# An antibody Fv against a DUF370 protein

The target is a DUF370 domain-containing protein from Bacillales.

Target sequence: MFIHLGGEKIIRSSELIAIFDLSMGKSSKISKQYIAEAMKNKQIEIIGEEENKSLVLTQSKVYYSPISSMTLKKRAHQLLTN

Starting heavy (HC) and light (LC) chains, each numbered sequentially: VH: EVQLQESGPSLVKPSQTLSLTCSVTGDAVESRDWSWIRKFPGNKLEYMGYINVFDFAFYHPSLKSRISITRDTSKNQYYLQLNSVTTEDTATYYCASFGLSVWGAGTTVTVSS VL: DIVLTQSPATLSVTPGDSVSLSCRASQSVRRQLHWYQQKSHESPRLLIKYASRLVSGIPSRFSGSGSGTDFTLSINSVETEDFGMYFCQQGLIMPFTFGGGTKLEIK

A model of the two together, with the target as the first chain:
């Protein structure tokens, strides 16, 4: 099962760990520290040809995606119901 | 209309730590990702790293053991710290927005005894 | 690291000439390839983003093309203000990397 992250990037749904809204940079310091630790030692890939809206955390990579976190979460949910 | 301005020493001795400040106006430093880039003599550009909105920094592998990028929301600034410098770190240092659409004026740092 | 190779290293032209600058990547960067101009005593200026998107305020004589590993910056009818250094940069995978540059100079 696959999730489209924008552009030509597709990942397996089993790789997905978390999806973050990039506007969450205004959130609490404790939330930021947890998210930062989760990204440690991961490779960075930039997907979008426009303003990135979400960070997608997987087992080995962090993706910057132009697709909103809401839309990506909906796509992931639809795969679970199929 | 985001504006960026580098500040810091123009001369640093070998083995010391280079510390630079980027002052941000026209946007909140916590609202987006910010980069450091340097240009060596001979027109070679190197992307040193960036700090993201979650305060996590990503670095060029060759610098990872001695670089730190941080920010201070109360001063609306972000910082470069480069430890154990050598003459090979002589360069013009730029701060820039993550997409590299806005650049500071640059500050030239010479590493010499 | 993804290596970007720019050619030629120097390009000597007369104002009014049309030119193409090449950037080749050691592996696919898809369309995440950007072009910058840097004139003497200035900071780099973003010209083209995502291989072919002209940045607002940049003259329409500049254009970009390519995807994958082969990219071209074209200047239709070079003007005297266009002389300087041109760099390509891949923004797909950290570390982001720059090409070695092409110097555009008057013949």
């Amino acid at each position: 099962m696959f999730i489209h992250l924008g552009g030509e990037k597709i990942i397996r749904s089993s790789e997905l760990i978390a999806i973050f809204d990039l506007s969450m940079g205004k959130s609490s310091k404790i939330s930021k520290q947890y998210i930062a630790e989760a990204m440690k030692n991961k490779q960075i890939e930039i997907i979008g040809e426009e303003e990135n809206k979400s960070l997608v955390l997987t087992q080995s990579k962090v993706y910057y995606s132009p697709i909103s976190s809401m839309t990506l979460k909906k796509r992931a949910h639809q795969l679970l119901t199929n | 209309e985001v504006q960026l301005q580098e500040s810091g020493p123009s001369l640093v001795k070998p083995s010391q730590t280079l510390s630079l400040t980027c002052s941000v106006t026209g946007d909140a430093v916590e609202s987006r990702d910010w980069s450091w880039i340097r240009k060596f003599p001979g027109n070679k550009l190197e992307y040193m790293g960036y700090i993201n909105v979650f305060d996590f920094a990503f670095y060029h592998p060759s610098l990872k053991s001695r670089i730190s990028i941080t920010r201070d929301t109360s001063k609306n600034q972000y910082y470069l710290q480069l430890n154990s410098v050598t003459t090979e770190d002589t360069a013009t240092y730029y701060c820039a927005s993550f997409g590299l659409s806005v650049w500071g004026a640059g500050t030239t740092v010479t590493v010499s005894s | 690291d993804i290596v970007l190779t720019q050619s030629p290293a120097t390009l000597s032209v007369t104002p009014g000439d049309s030119v193409s600058l090449s950037c080749r990547a050691s592996q696919s960067v898809r369309r995440q390839l950007h072009w910058y101009q840097q004139k003497s005593h200035e900071s780099p200026r973003l010209l083209i983003k995502y291989a072919s998107r002209l940045v607002s305020g940049i003259p329409s004589r500049f254009s970009g093309s390519g995807s994958g590993t082969d990219f071209t910056l074209s200047i239709n009818s070079v003007e005297t203000e266009d002389f300087g250094m041109y760099f390509c940069q891949q923004g797909l995978i950290m570390p982001f990397t720059f090409g070695g540059g092409t110097k555009l100079e008057i013949k």

All structures and outcomes here are computed predictions, and none has been measured in a laboratory.

## Variant 1

HC Phe54 to Leu, Asp55 to Trp and Phe56 to Tyr alter one loop. Phe54 contacts target Met24, Ile35, Met39 and Leu55, Asp55 grazes target Lys32, and Phe56 lies against target Ala36, Met39 and Lys40.

The modelled interaction holds level, so the starting design remains the parent sequence. Leu54 meets target Phe20, Ile35 and Leu55, while Trp55 and Tyr56 rest on the target helix. This largely nonpolar surface seems to accept several shapes.

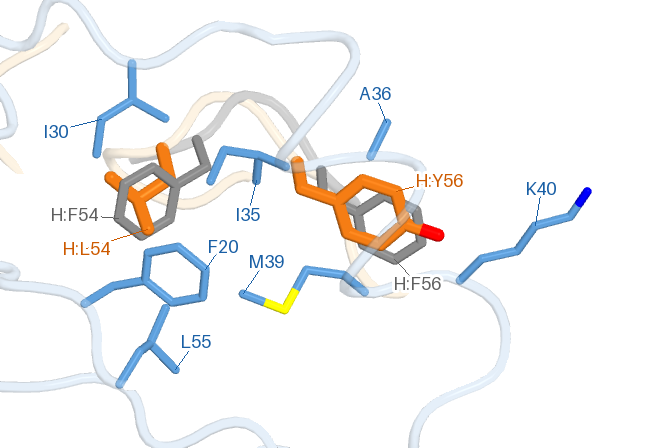
HC Phe54 to Leu and Phe56 to Tyr (old side chains gray, new orange), with target Phe20, Ile35 and Met39 in blue. These views use one predicted model apiece and draw its polar contacts as dashes; some don't hold up in repeat predictions, and the text doesn't count them.

## Variant 2

HC Phe54 to Trp enlarges the ring in that nonpolar patch. LC Leu92 to Ile alters a residue that touches target Glu45 and hydrogen-bonds, backbone to backbone, with target Ile46.

Little changes in the modelled interaction, and neither swap is kept. Trp54 contacts target Phe20 and Ile35. Ile92 loses the Glu45 contact but retains the backbone bond, which may matter more.

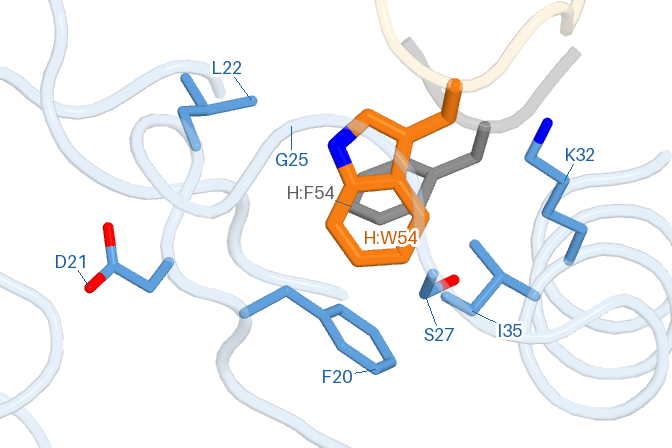
HC Phe54 to Trp, with target Phe20 and Ile35.

## Variant 3

HC Phe56 to Val, on the helix, joins LC Arg31 to Lys and Met94 to Tyr. Arg31 forms a salt bridge with target Glu49, and Met94 holds target Ile44 through packing and a backbone bond.

The modelled interaction is about as strong, and the parent sequence stands. Val56 still reaches target Ala36 and Met39, and Tyr94 preserves both Ile44 contacts. Lys31 touches Glu49 without the salt bridge, suggesting that the bridge is dispensable.

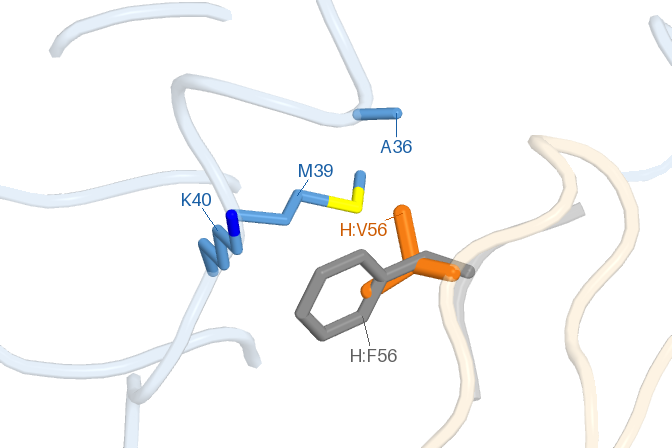
HC Phe56 to Val, with target Ala36, Met39 and Lys40.

## Variant 4

The swaps are HC Asn52 to Trp, HC Phe54 to Leu and LC Ile93 to His. Asn52 skims target Met39, Leu55 and Tyr64 beside Phe54's patch, and Ile93 touches target Gln43 and Glu45.

The modelled interaction gets weaker, and all are dropped. Trp52 contacts target Leu22, Met39 and Leu55, Leu54 meets target Met24 and Lys32, and His93 keeps only Glu45. The bulky indole may displace its neighbors, since HC Phe56 also loses Met39.

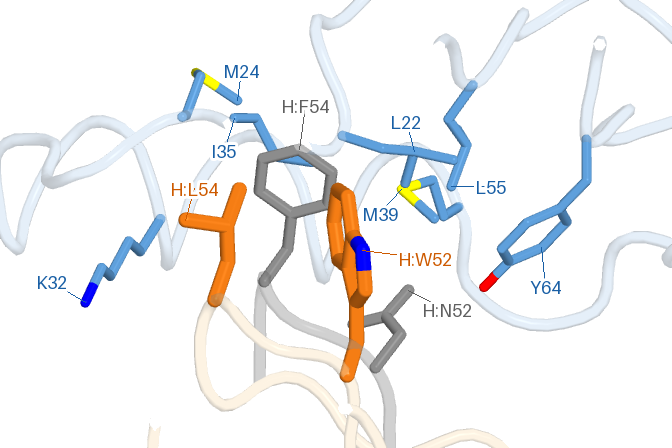
HC Phe54 to Leu and Asn52 to Trp, with target Leu22, Met39 and Leu55.

## Variant 5

HC Asp33 to Met replaces a hydrogen-bond partner of target Tyr64. LC Arg30 to Tyr removes a positive charge loosely placed near target Glu8, Lys9 and Glu45.

Together they make the modelled interaction stronger and enter the parent sequence. Met33 lies against Tyr64, which now hydrogen-bonds to HC Asn52, while Tyr30 only brushes Glu8. HC Asp55 gains a salt bridge with target Lys32. Covering Tyr64 while satisfying its hydroxyl may help, though neither swap is tested alone.

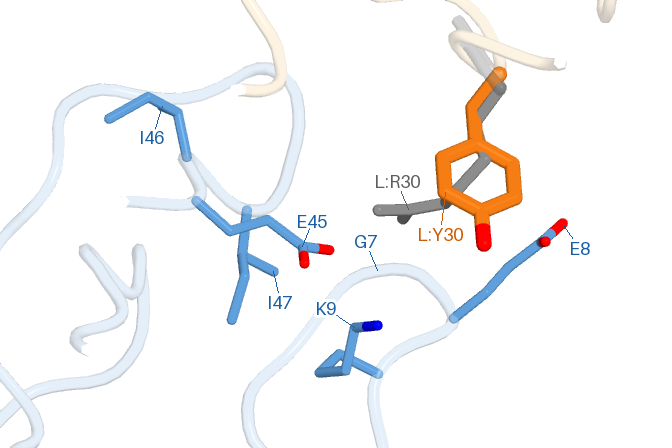
LC Arg30 to Tyr, with target Glu8, Lys9 and Glu45.

## Variant 6

LC Tyr50 to Arg, Gly91 to Val and Ile93 to Phe come together. Tyr50 contacts target Glu49, Gly91 sits just within reach of target Ile46, and Ile93 touches target Gln43.

A far weaker modelled interaction rules out the set. The complex cannot be placed reliably, so no contacts can explain the loss.

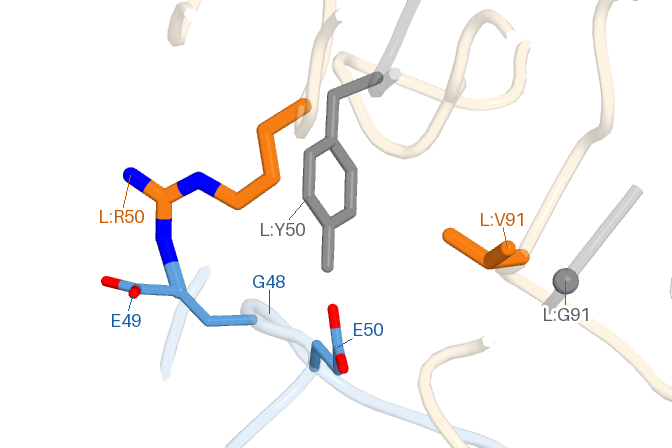
LC Tyr50 to Arg and Gly91 to Val, with target Gly48, Glu49 and Glu50.

## Variant 7

HC Phe58 to Leu replaces a ring against target Met39 and Ile44. LC Gly91 to Lys and Leu92 to Tyr change the pair beside target Glu45 and Ile46.

The modelled interaction becomes much weaker, and nothing carries forward. Leu58 keeps its partners and Tyr92 hydrogen-bonds to Glu45, but Lys91 adds no firm contact and LC Met94 loses its backbone bond to Ile44. A side chain at 91 may distort this loop.

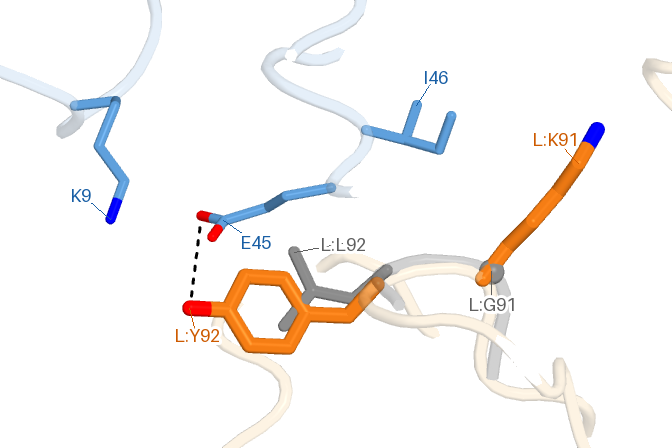
LC Leu92 to Tyr and Gly91 to Lys, with target Glu45 and Ile46.

## Variant 8

HC Tyr50 to His alters a ring that both touches and hydrogen-bonds to target Tyr64. LC Gly91 to Ala and Leu92 to Tyr accompany it, again beside target Ile46.

Once more the modelled interaction is far weaker, and the parent sequence stays. His50 keeps the hydrogen bond without the packing, HC Asn52 loses its Tyr64 bond, and Ala91 and Tyr92 make the old contacts. Poorer coverage of Tyr64, a need for glycine's flexibility, or both could be responsible.

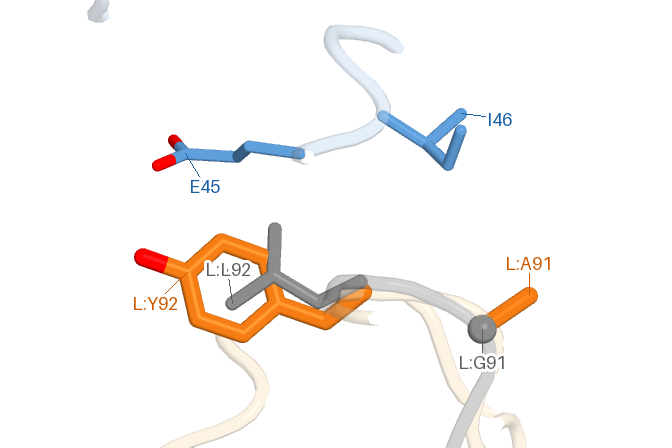
LC Leu92 to Tyr and Gly91 to Ala, with target Glu45 and Ile46.

## Variant 9

HC Phe56 to Tyr adds a hydroxyl near target Ala36 and Met39. LC Arg53 to Gly removes a side chain holding target Glu49 by both charge and backbone.

This pair weakens the modelled interaction and is discarded. Tyr56 keeps its contacts and adds target Lys40, whereas Gly53 has no lasting partner. Because variant 1 tolerates Tyr56, the lost grip on Glu49 is the likelier cause.

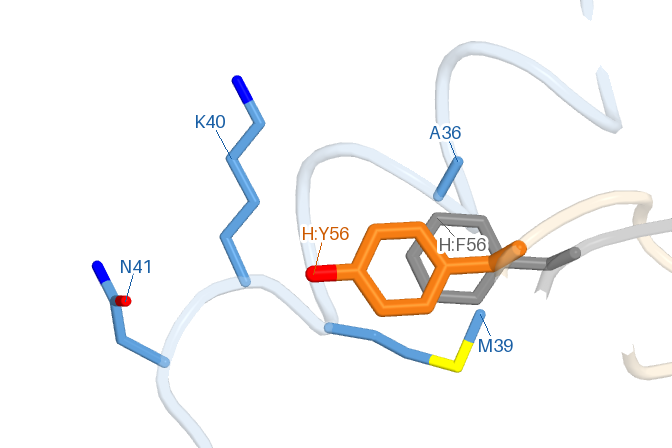
HC Phe56 to Tyr, with target Ala36, Met39 and Lys40.

## Variant 10

HC Phe58 to Trp comes with LC Tyr30 to Lys and Met94 to Val. Phe58 and Met94 both touch target Ile44, Phe58 also meets target Met39, and Tyr30 grazes target Glu8.

The modelled interaction gets stronger, making this the parent sequence. Trp58 and Val94 retain Ile44, and Lys30 forms a salt bridge with target Glu45 despite lying near the positive target Lys9. That bridge plausibly contributes.

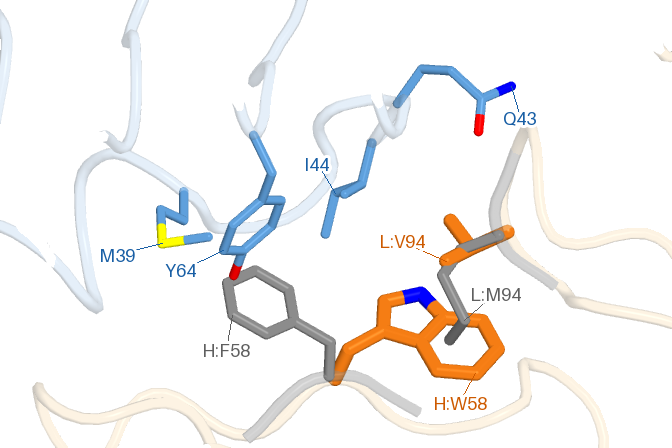
HC Phe58 to Trp and LC Met94 to Val, with target Met39 and Ile44.

## Variant 11

LC Gln32 to Tyr replaces an amide that hydrogen-bonds to the backbone of target Ile46 and Gly48. LC Leu92 to Tyr puts another ring nearby, at target Glu45.

The result is a weaker modelled interaction, and neither is retained. Tyr32 rests on target Ile47 and Gly48 without those bonds. Tyr92 hydrogen-bonds to Glu45, which loses its bridge to LC Lys30, so the rings may crowd this strand.

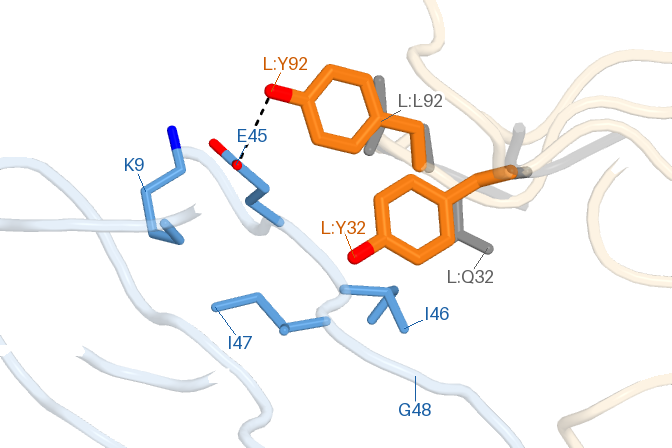
LC Leu92 to Tyr and Gln32 to Tyr, with target Glu45, Ile47 and Gly48.

## Variant 12

HC Phe54 to Leu, Phe56 to Met and Trp58 to Ile remove three aromatics. On the target, Phe54 now touches Phe20, Leu22, Ile35 and Leu55, Phe56 touches Ala36, Met39 and Ile44, and Trp58 touches Ile44.

The modelled interaction weakens, so the rings stay. Leu54 keeps only Leu22, Met56 lies along the helix, and Ile58 retains Ile44. The slimmer side chains probably fill this broad surface less well together.

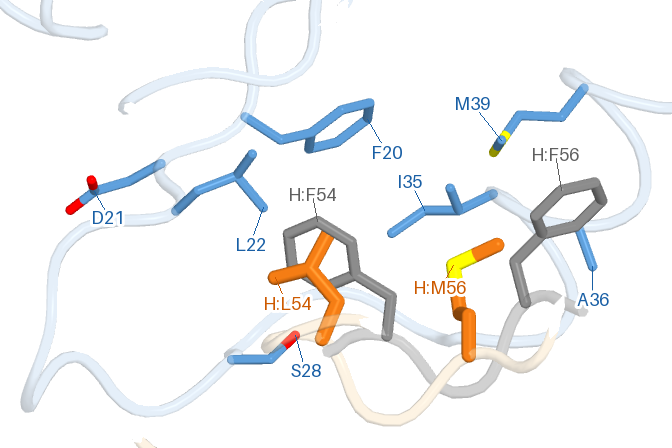
HC Phe54 to Leu and Phe56 to Met, with target Leu22, Ile35 and Met39.

## Variant 13

LC Gln32 to Met and Arg53 to Tyr change residues that hydrogen-bond to the target backbone, the first at Ile46 and Gly48 and the second at Glu49.

The modelled interaction hardly shifts, leaving the parent sequence in place. Met32 leans on Ile46, and Tyr53 touches and hydrogen-bonds to Glu49. These contacts apparently compensate for the lost ones.

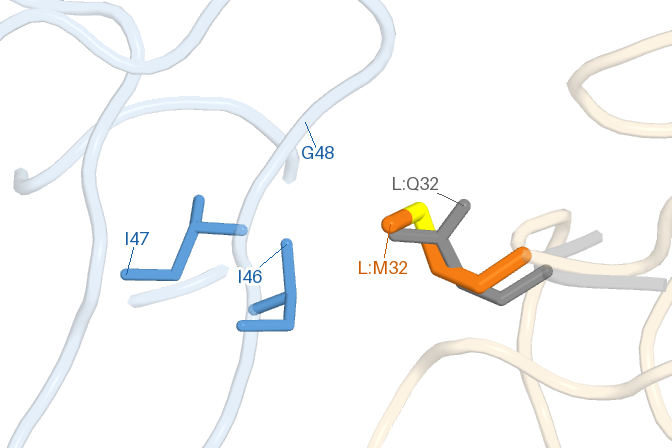
LC Gln32 to Met, with target Ile46, Ile47 and Gly48.

## Variant 14

HC Glu30 to Gln and Val53 to Leu join LC Arg31 to Lys. Glu30 skims target Gly25, Val53 contacts target Leu22, and Arg31 pairs with target Glu49.

With the modelled interaction weaker, all three are set aside. Gln30 reaches target Met24, Leu53 keeps Leu22, and Lys31 loses the salt bridge. Variant 3 tolerates that same loss, so the contacts leave the cause unclear.

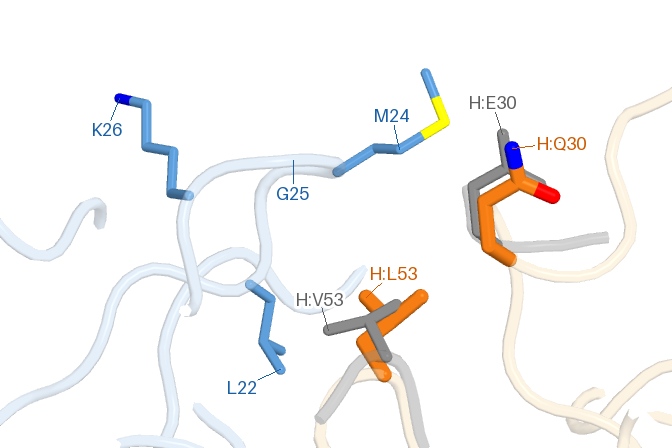
HC Val53 to Leu and Glu30 to Gln, with target Leu22, Met24 and Gly25.

## Variant 15

HC Arg32 to Gly removes a side chain with no persistent target partner. HC Trp58 to Phe and LC Val94 to Met restore the starting residues against target Ile44.

The modelled interaction grows stronger, and all three join the parent sequence. Gly32 likewise lacks a partner, Ile44 is held as before, and LC Ile93 trades target Glu45 for Gln43. These contacts do not explain the gain, although glycine might let its loop settle more easily.

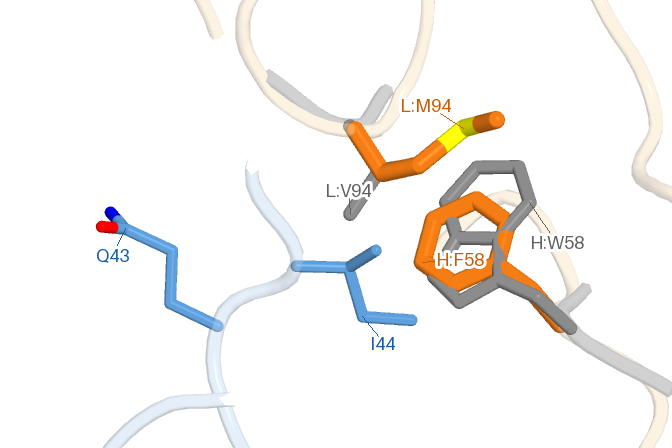
LC Val94 to Met and HC Trp58 to Phe, with target Gln43 and Ile44.

## Variant 16

HC Phe58 to Arg, at target Ile44, accompanies LC Gln32 to Glu and Gly91 to Phe. Gln32 bonds to the target backbone at Ile46 and Gly48, and Gly91 grazes Ile46.

The modelled interaction weakens sharply, and the swaps are dropped. Arg58 adds bonds to the backbone of target Met39 and Lys42, and Phe91 contacts Ile46. Glu32, lacking the amide's hydrogen donor, loses its bonds. A carboxylate near backbone carbonyls and a side chain at 91 are both plausible costs.

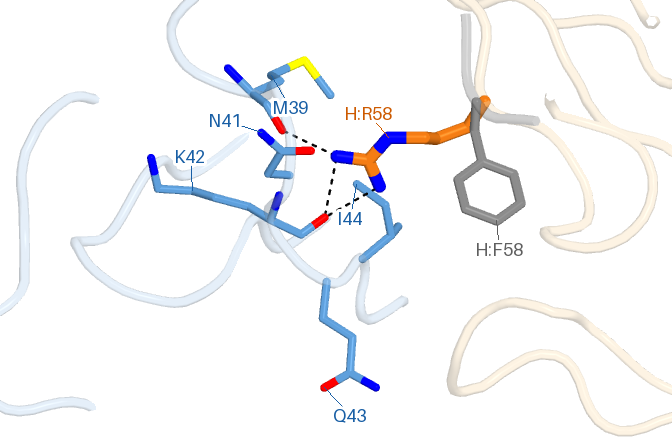
HC Phe58 to Arg, with target Met39, Lys42 and Ile44.

## Variant 17

HC Tyr50 to Leu replaces a partner of target Tyr64, and HC Phe54 to Tyr adds a hydroxyl among target Phe20, Leu22, Lys32, Ile35 and Leu55.

The parent sequence stays, as the modelled interaction is far weaker. Leu50 loses Tyr64, while Tyr54 leaves Leu22 and Leu55 and bonds to the backbone of target Asp21. The parallel with variant 8 points toward Tyr50, without isolating it.

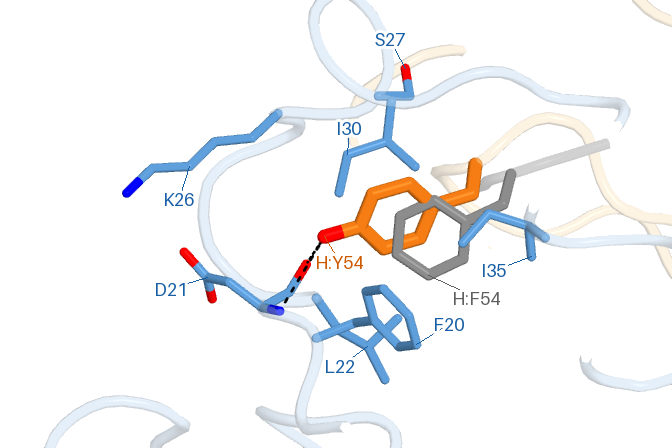
HC Phe54 to Tyr, with target Phe20, Asp21 and Ile35.

## What the predictions favor

Variant 15 is the best overall, with a modelled interaction far stronger than the starting design's. Its net swaps are HC Arg32 to Gly, HC Asp33 to Met and LC Arg30 to Lys.

Final sequence: VH: EVQLQESGPSLVKPSQTLSLTCSVTGDAVESGMWSWIRKFPGNKLEYMGYINVFDFAFYHPSLKSRISITRDTSKNQYYLQLNSVTTEDTATYYCASFGLSVWGAGTTVTVSS VL: DIVLTQSPATLSVTPGDSVSLSCRASQSVKRQLHWYQQKSHESPRLLIKYASRLVSGIPSRFSGSGSGTDFTLSINSVETEDFGMYFCQQGLIMPFTFGGGTKLEIK

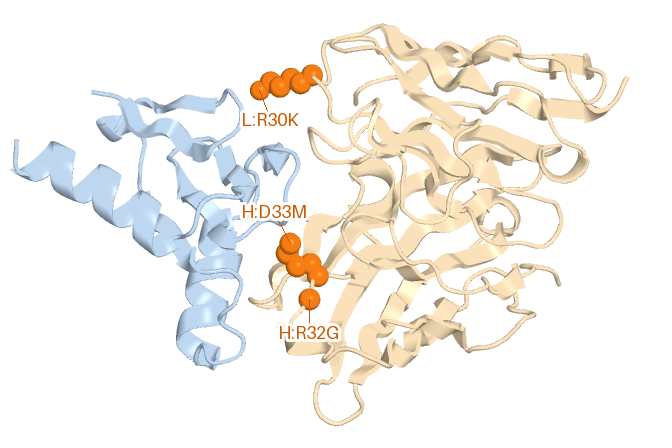
The final complex, with the target pale blue, the binder pale orange and side chains differing from the start as orange spheres.

The predictions favor enclosing target Tyr64 with nonpolar contact and hydrogen bonds from HC Met33, Tyr50 and Asn52. The adjoining hydrophobic surface suits aromatics at HC 54, 56 and 58, tolerating some substitution but faring worse when all three rings go.

Along the target stretch from Ile44 to Glu49, they favor backbone pairing through LC 92 and 94, with HC Phe98 and LC Phe96 against Ile46. They also favor a slender neutral residue at LC 32, lysine at LC 30 for Glu45, and a side chain at LC 53 that reaches Glu49.

The swaps to avoid most are replacements of LC Gly91 or HC Tyr50. Neither is tested alone, but every variant carrying one has a far weaker modelled interaction.